Side-chain changes in an antibody Fv modelled against a TUDOR domain-containing protein

The target is a hypervirulence associated protein, TUDOR domain-containing, from Actinomycetes; the sequence used may represent a single domain.

Target sequence: MTKKKPHKGDEVSWRSHGSETHGKVEREITERTEAAGRTVDASPDDPQYEVRSDRSGRTAVHRPDALREKKKH

Starting Fv: VH: QVQLQESGPGLVKPSETLSLTCTVSGGLVRHNSWSWIRQPPGKGLEWIGYIRIDGSTNYNPSLKSRVTISVDTAKNQFSLNLNSVTAADTAVYYCARSLLTIFYGDKRLYSMDVWGQGTPVTVSS VL: DIVMTQSPLSLPVTPGEPASMSCRSSQSLLVSGGTNVLDWYLQKPGQSPQLLIYLNSKRASGVSDRFSGSGSGTNFTLKISRVEAEDVGVYYCMQSLQSPLTFGPGTKVDIK

The two are predicted to dock like this:
């Protein structure tokens, strides 16, 4: 199942605490790191993405299948 | 769990090249960034450099003309070459895993969260 | 280069009591968002260094909650709430904000 890889600046949405949050992709994470208050066990084979909420400015880290591309109109 | 072990000659003649290898077990070398650090006898720690996942390097400016860090994914190892050594290069050499801890603008900043045991190197004629 | 200094250079301690040591940087280590890019490492006798604290306040995996880091900008403190015998060794602070990465000279902690 091929899914389009997110890029910095993409407008996306994701679920947070039972609601849909909207924001932008900040960066790709392809190595183990600390982000958003937790260990992110990413790799080149299993990348994750830091996203920033448009409303709050807070960041989170998600796998690509948890991100939904926002339609542009 | 990731473990690191340095290997290489303990004695190197002045003007020759110091070559060290760090063997990574419990993980894949291509999945992290990696550092070399040294400690002269009875002294503190000096950062030599690191190599990032993408193969780019960052070296201590005091050493950068003489140092090369590289990765061998087939052997699951990374290496240090230090050219034209002198007695001042006598130290215990450590390899370490570089953990990405924060972004600063476009830069990736690292801590060294797993260390090898260290290998003593003496530069002597 | 960012110069790191530490005090005291020698710190005699008594098991069961608290201990504290300082690290100073020649330039601010504070970045946007309020984070200080400062690590603490412990080198026990005959061993390689180990990461204790990163980003000034975060404990590395497996590190006792007796260790805490505090401070900001150019002045930082490592505290041990209750010293144990296995805390003996040399404590190094390090900055990773600017190349070259630089360590302080170390604080040697010994049992009195």
């Amino acid at each position: 199942m091929t899914k389009k890889k997110p890029h910095k600046g993409d407008e996306v949405s994701w679920r947070s605490h039972g609601s849909e949050t909207h924001g932008k992709v900040e960066r790709e994470i392809t190595e183990r790191t600390e982000a958003a208050g937790r260990t992110v066990d990413a790799s080149p084979d299993d990348p994750q993405y830091e996203v920033r909420s448009d409303r709050s400015g807070r960041t989170a880290v998600h796998r690509p299948d948890a991100l939904r591309e926002k339609k542009k109109h | 769990q990731v473990q690191l072990q340095e290997s290489g000659p303990g004695l190197v003649k002045p003007s020759e090249t110091l070559s060290l290898t760090c063997t990574v077990s419990g993980g894949l070398v291509r999945h992290n960034s990696w550092s070399w650090i040294r400690q002269p006898p009875g002294k503190g720690l000096e950062w030599i450099g690191y190599i990032r996942i993408d193969g780019s390097t960052n070296y201590n400016p005091s050493l950068k003309s003489r140092v090369t860090i590289s990765v061998d994914t087939a052997k699951n190892q990374f290496s240090l070459n230090l050219n034209s050594v002198t007695a001042a290069d006598t130290a215990v050499y450590y390899c370490a895993r570089s953990l990405l801890t924060i972004f600063y603008g476009d830069k990736r900043l690292y801590s060294m969260d797993v260390w090898g045991q260290g290998t003593p190197v003496t530069v002597s004629s | 280069d960012i110069v790191m200094t530490q005090s005291p250079l020698s710190l005699p301690v008594t098991p069961g009591e608290p201990a504290s040591m300082s690290c100073r940087s020649s330039q601010s280590l504070l970045v946007s968002g309020g984070t200080n890019v400062l690590d603490w490492y412990l080198q026990k006798p005959g061993q390689s260094p180990q990461l204790l604290i990163y980003l000034n306040s975060k404990r590395a995996s497996g590190v006792s909650d007796r260790f805490s880091g505090s401070g900001s900008g150019t002045n930082f403190t490592l505290k041990i709430s209750r010293v144990e015998a296995e805390d003996v060794g040399v404590y190094y602070c390090m900055q990773s904000l600017q190349s070259p990465l630089t360590f302080g000279p170390g604080t040697k902690v010994d049992i009195k």

The site spans target strand residues Arg27, Thr33, Glu34 and Thr39 and loop residues Thr30, Glu31, Arg32, Ala42, Ser43, Pro44 and Asp45. Binder residues are marked VH or VL, and numbering is sequential along each chain. All structures and binding outcomes are computed, with nothing measured experimentally. Each mutant is compared with the baseline, the best design so far, which is initially the starting Fv.

The binder bearing VH Leu100Val/Phe103Met is predicted to underperform the baseline. In CDR-H3, Leu100 lies against target Glu31 and Thr33 and hydrogen bonds through its backbone to Thr33 and Glu34, while Phe103 rests on target Arg27. The mutant cannot be placed reliably. A shorter side chain or a missing ring could loosen the fit, but the two effects are not separated.

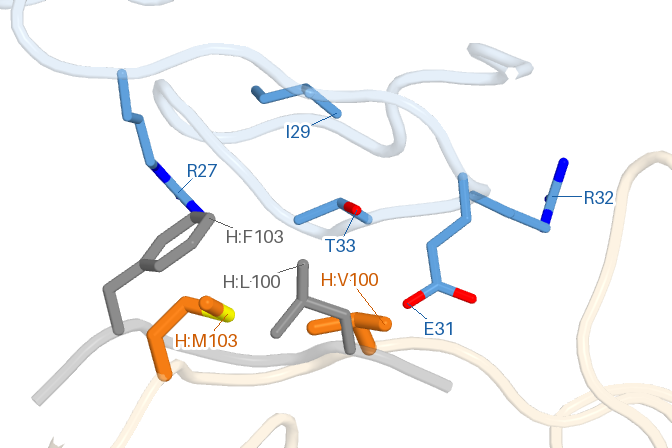
VH Leu100Val/Phe103Met with target Arg27, Ile29, Glu31, Arg32 and Thr33, showing old side chains in gray, new ones in orange and target residues in blue. These views use one predicted model apiece and draw its polar contacts as dashes; the discussion ignores those that don't recur across predictions.

VH Ile53Val gives about the same predicted affinity as the baseline. In CDR-H2, isoleucine touches target Glu31 and Pro44, whereas valine, one carbon smaller, reaches only Glu31. The lost contact appears to cost little here, and the baseline is unchanged.

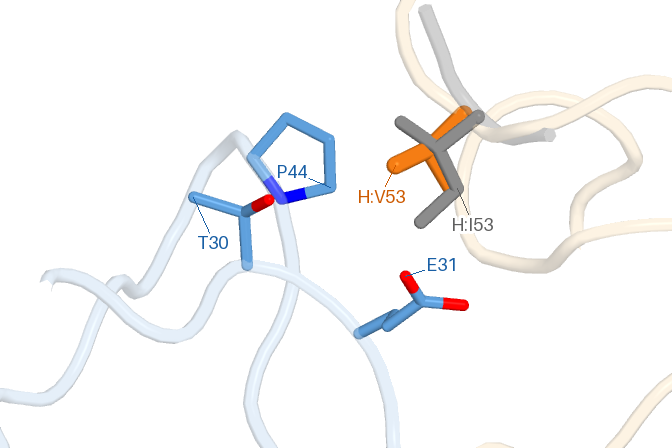
VH Ile53Val with target Thr30, Glu31 and Pro44.

Following VH Asp106Ile, the binder is expected to bind far less tightly. This CDR-H3 aspartate has no persistent target contact, yet the isoleucine mutant has no dependable binding geometry. The contacts do not explain the loss; an effect on loop conformation is one possibility.

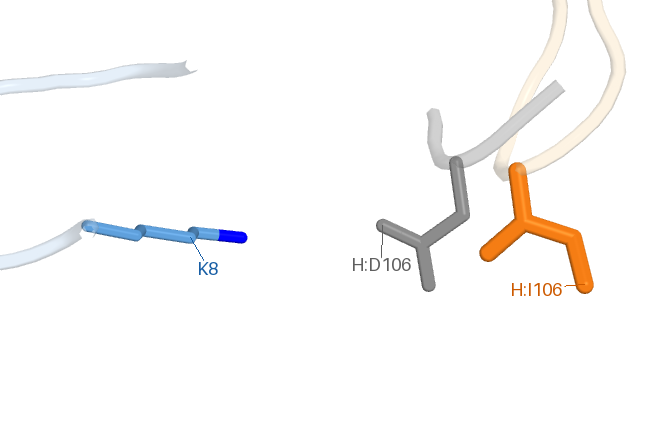
VH Asp106Ile with target Lys8.

For VH His31Tyr, the predicted outcome is essentially no change in affinity. Either ring at this CDR-H1 position sits against target Ser43. The VH Gly105 backbone gains a hydrogen bond to target Arg27, while VH Leu99 loses contact with Thr33, VH Leu100 its backbone bond to Glu34, and VL Tyr54 its packing on Glu34. These shifts may offset one another, and histidine is retained.

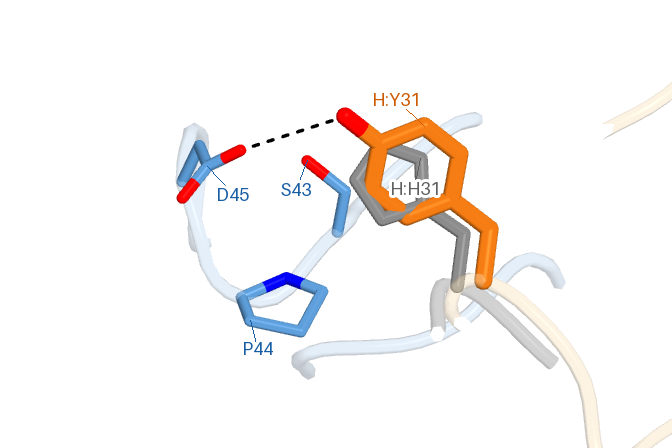
VH His31Tyr with target Ser43, Pro44 and Asp45.

As a result of VH Gly105Tyr/Asp106Tyr, predicted affinity decreases sharply. Gly105 only grazes target Arg27, Asp106 makes no lasting contact, and the mutant's placement is uncertain. Adjacent bulky rings may disturb CDR-H3, particularly where one replaces a flexible glycine, although removal of the aspartate, shared with Asp106Ile, could be enough.

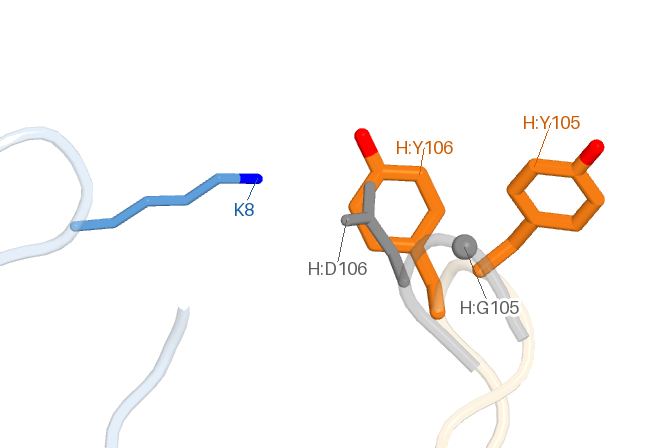
VH Gly105Tyr/Asp106Tyr with target Lys8.

The binder bearing VH Tyr110Gln falls far below the baseline in the predictions. This CDR-H3 tyrosine both lies against target Glu31 and hydrogen bonds to it, and no reliable complex emerges with glutamine. Glutamine can also donate a hydrogen bond, so the result suggests a need for the ring's bulk and rigidity.

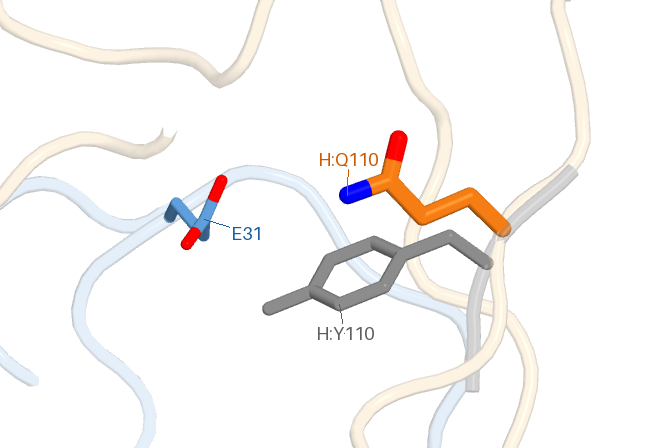
VH Tyr110Gln with target Glu31.

VH Leu99Glu brings a large predicted loss of affinity. The leucine, in CDR-H3, covers target Arg32 and Thr33, and the mutant has no well-defined binding mode. Although glutamate might pair with Arg32, it replaces a nonpolar surface with a charge near target Glu34, which is probably unfavorable.

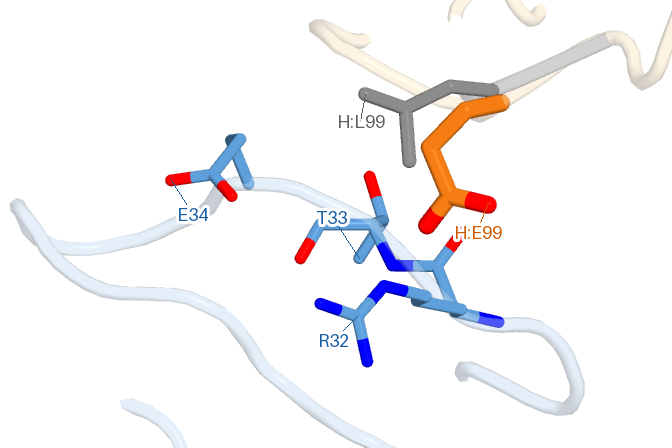
VH Leu99Glu, overlaid on the earlier design's pose, with target Arg32, Thr33 and Glu34.

Following VH Ser33Leu, binding is expected to be weaker. The CDR-H1 serine hydrogen bonds to target Glu31, and the leucine mutant cannot be positioned with certainty. Leucine has no hydroxyl to offer the carboxylate and may also crowd it.

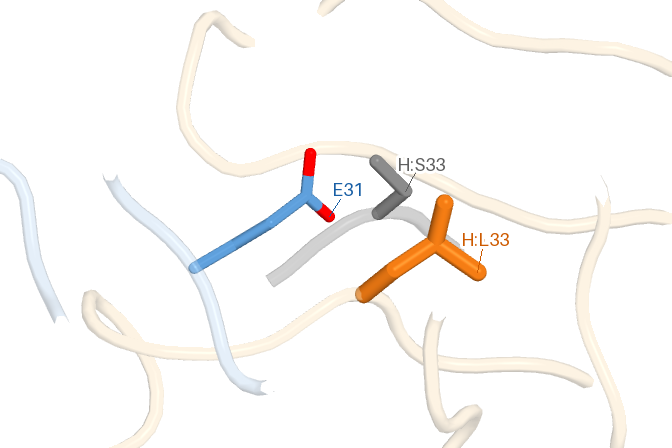
VH Ser33Leu with target Glu31.

For VH Ser33Asp/Tyr110Ser, the predicted outcome is a large loss of affinity. Both original residues hydrogen bond to target Glu31, and the mutant yields no trustworthy complex. Aspartate would be expected to repel the glutamate, and serine lacks the reach and surface of tyrosine, but neither change is tested alone.

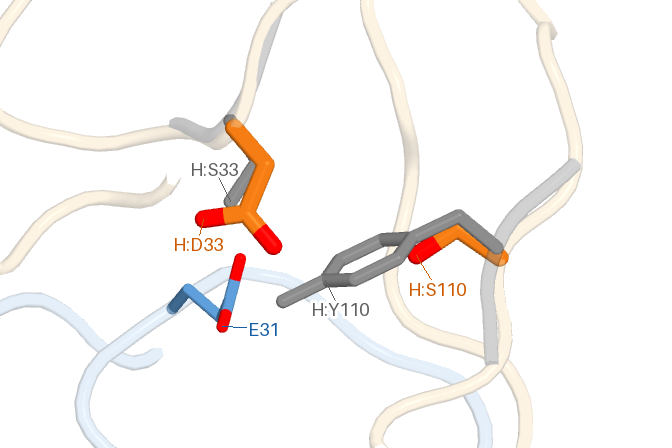
VH Ser33Asp/Tyr110Ser, overlaid on the earlier design's pose, with target Glu31.

As a result of VH Ser98Leu/Asp113Glu, predicted affinity increases greatly. In CDR-H3, Ser98 brushes target Glu31, while Leu98 has no persistent target contact. Asp113 likewise has none, but Glu113 lies against target Arg32 and forms a salt bridge with it. VH Leu100 exchanges its backbone bond to Thr33 for one to the Arg32 backbone, and VH Phe103 gains contact with Thr33. The longer reach of glutamate is a plausible cause, though Leu98 may contribute by shaping the loop. Both changes enter the baseline.

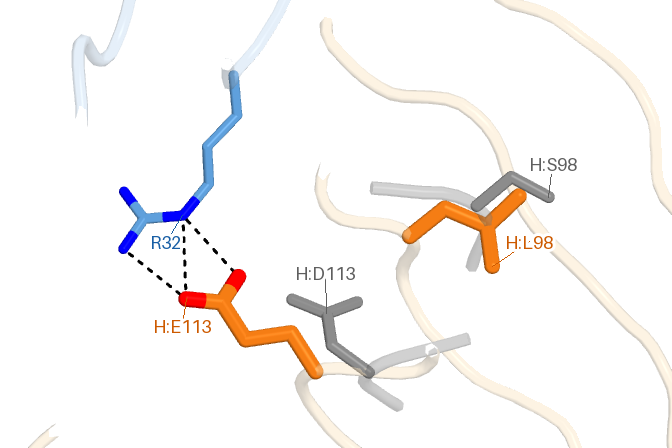
VH Ser98Leu/Asp113Glu with target Arg32.

The binder bearing VH Arg30Asn/Glu113Ile is predicted to perform far worse than this baseline. Arg30, in CDR-H1, forms a salt bridge with target Asp45, whereas asparagine only skims Pro44. Ile113 no longer engages target Arg32. VH Leu99 also loses Arg32, VH Phe103 loses Thr33, and the VH Leu100 backbone bond reverts from Arg32 to Thr33. Removing two salt bridges probably accounts for the loss, in unknown shares.

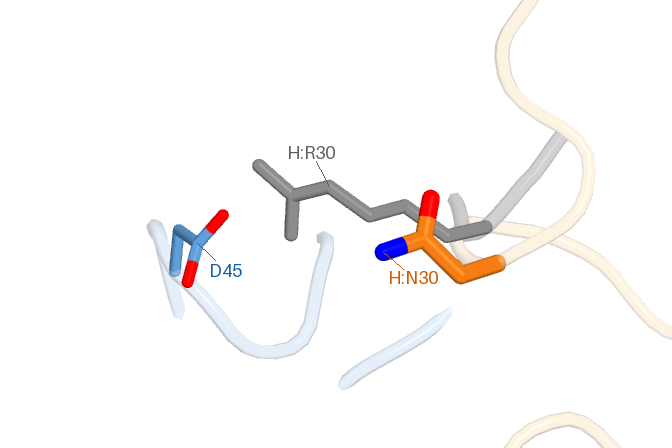
VH Arg30Asn with target Asp45.

VH Ile53Val, now added to Ser98Leu/Asp113Glu, gives a predicted gain in affinity. Valine here keeps both of isoleucine's contacts, with target Glu31 and Pro44, so the contacts alone do not explain the gain. Since the same change is neutral in the starting Fv, its value appears to depend on the surrounding residues. Val53 joins the baseline.

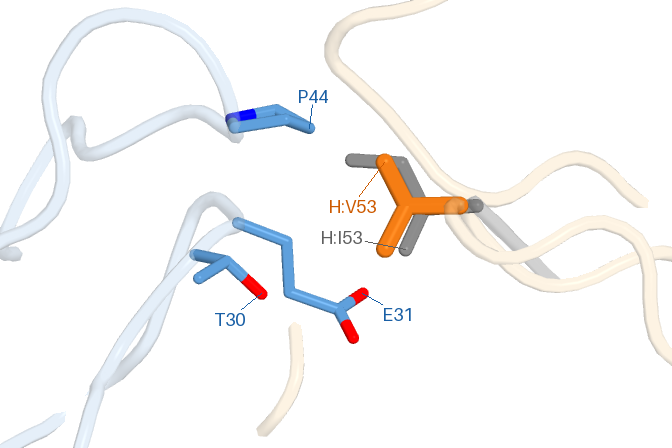
VH Ile53Val with target Thr30, Glu31 and Pro44.

Following VH Leu100Phe, the binder is expected to bind much less tightly. Leucine fits against target Glu31 and Thr33 while its backbone pairs with those of Arg32 and Glu34; the phenylalanine mutant has no reliable placement. Together with the earlier valine-containing mutant, this suggests that the backbone pairing needs a side chain of about leucine's size and shape.

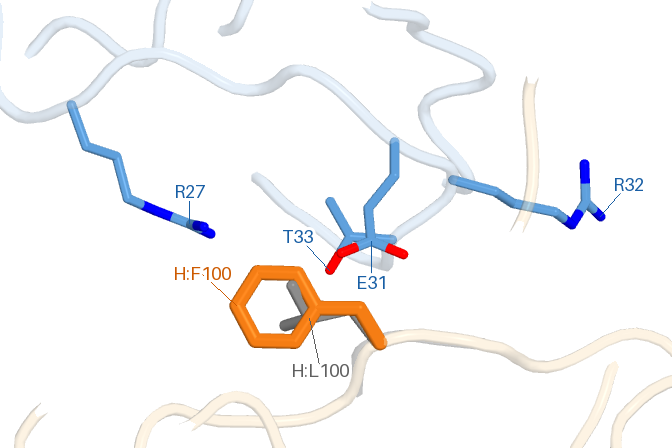
VH Leu100Phe with target Arg27, Glu31, Arg32 and Thr33.

For VH Arg97Glu, the predicted outcome is a steep loss of affinity. Arg97, at the base of CDR-H3, sits near the like charge of target Arg32, so charge reversal might seem helpful. However, glutamate makes only marginal contact with Arg32, and VH Leu99 loses a contact that it has in the baseline with target Glu34. Arg97 may instead support the loop, perhaps through nearby VH Glu113.

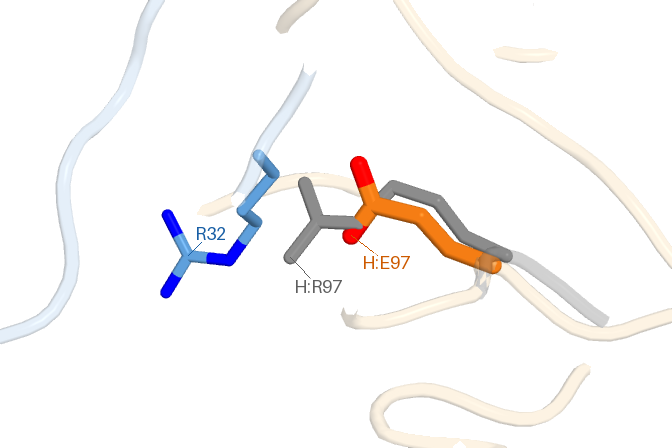
VH Arg97Glu with target Arg32.

As a result of VH Tyr110Phe/VL Tyr54Pro, predicted affinity decreases. Phe110 still lies against target Glu31 but cannot hydrogen bond to it. In the VL framework, proline gives up both the packing and the hydrogen bond of Tyr54 with target Glu34, which instead forms a salt bridge with VL Lys58. That bridge apparently does not compensate, and either change could be responsible for the loss.

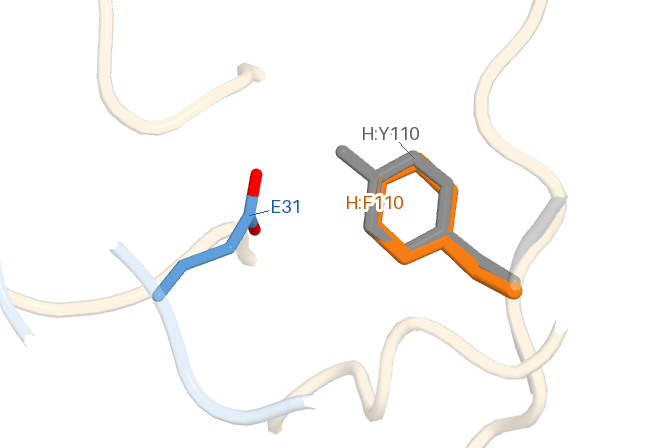
VH Tyr110Phe with target Glu31.

The binder bearing VH Tyr110Val is predicted to underperform the baseline by a wide margin. Valine keeps neither of tyrosine's interactions with target Glu31. VH Leu99 loses Glu34 and VH Phe103 loses Thr33, although VL Lys58 comes to rest on Glu34. The ring again appears important: all mutants lacking it show large losses, while the one with phenylalanine loses less.

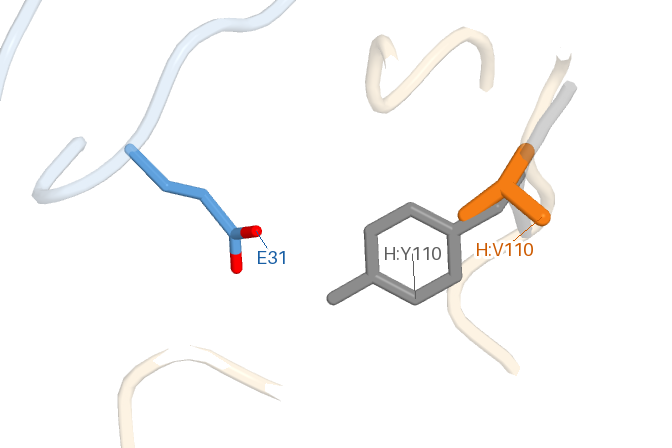
VH Tyr110Val with target Glu31.

The best design overall carries VH Ile53Val/Ser98Leu/Asp113Glu. It is predicted to bind far better than the starting Fv, with moderate confidence in the modelled interface.

Final Fv: VH: QVQLQESGPGLVKPSETLSLTCTVSGGLVRHNSWSWIRQPPGKGLEWIGYIRVDGSTNYNPSLKSRVTISVDTAKNQFSLNLNSVTAADTAVYYCARLLLTIFYGDKRLYSMEVWGQGTPVTVSS VL: DIVMTQSPLSLPVTPGEPASMSCRSSQSLLVSGGTNVLDWYLQKPGQSPQLLIYLNSKRASGVSDRFSGSGSGTNFTLKISRVEAEDVGVYYCMQSLQSPLTFGPGTKVDIK

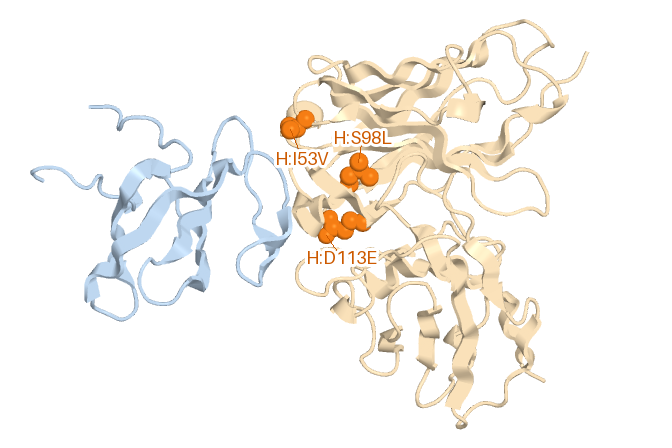
The final complex, with the target in pale blue, the binder in pale orange and side chains that differ from the start as orange spheres.

The predictions favor a binder built around target Glu31 to Glu34. Glu31 takes hydrogen bonds from a small hydroxyl at VH Ser33 and an aromatic one at VH Tyr110, along with a salt bridge from VH Arg108, which is not varied. Arg32 pairs with the long acidic side chain of VH Glu113, favored together with Leu98. VH Leu99, Leu100 and Phe103 provide nonpolar cover across this stretch and Arg27, with Leu100 adding backbone pairing. At the edges, the models favor compact VH Val53 against Pro44, basic VH Arg30 opposite Asp45, a ring at VH position 31 against Ser43, and VL Tyr54 against Glu34, although Arg30 and Tyr54 are changed only in pairs. They disfavor losing the Tyr110 ring, resizing Leu100, replacing Ser33 with leucine, placing acids at VH positions 33, 97 or 99, and exchanging VH Asp106 for a bulky hydrophobic residue, even though it has no steady contact with the target.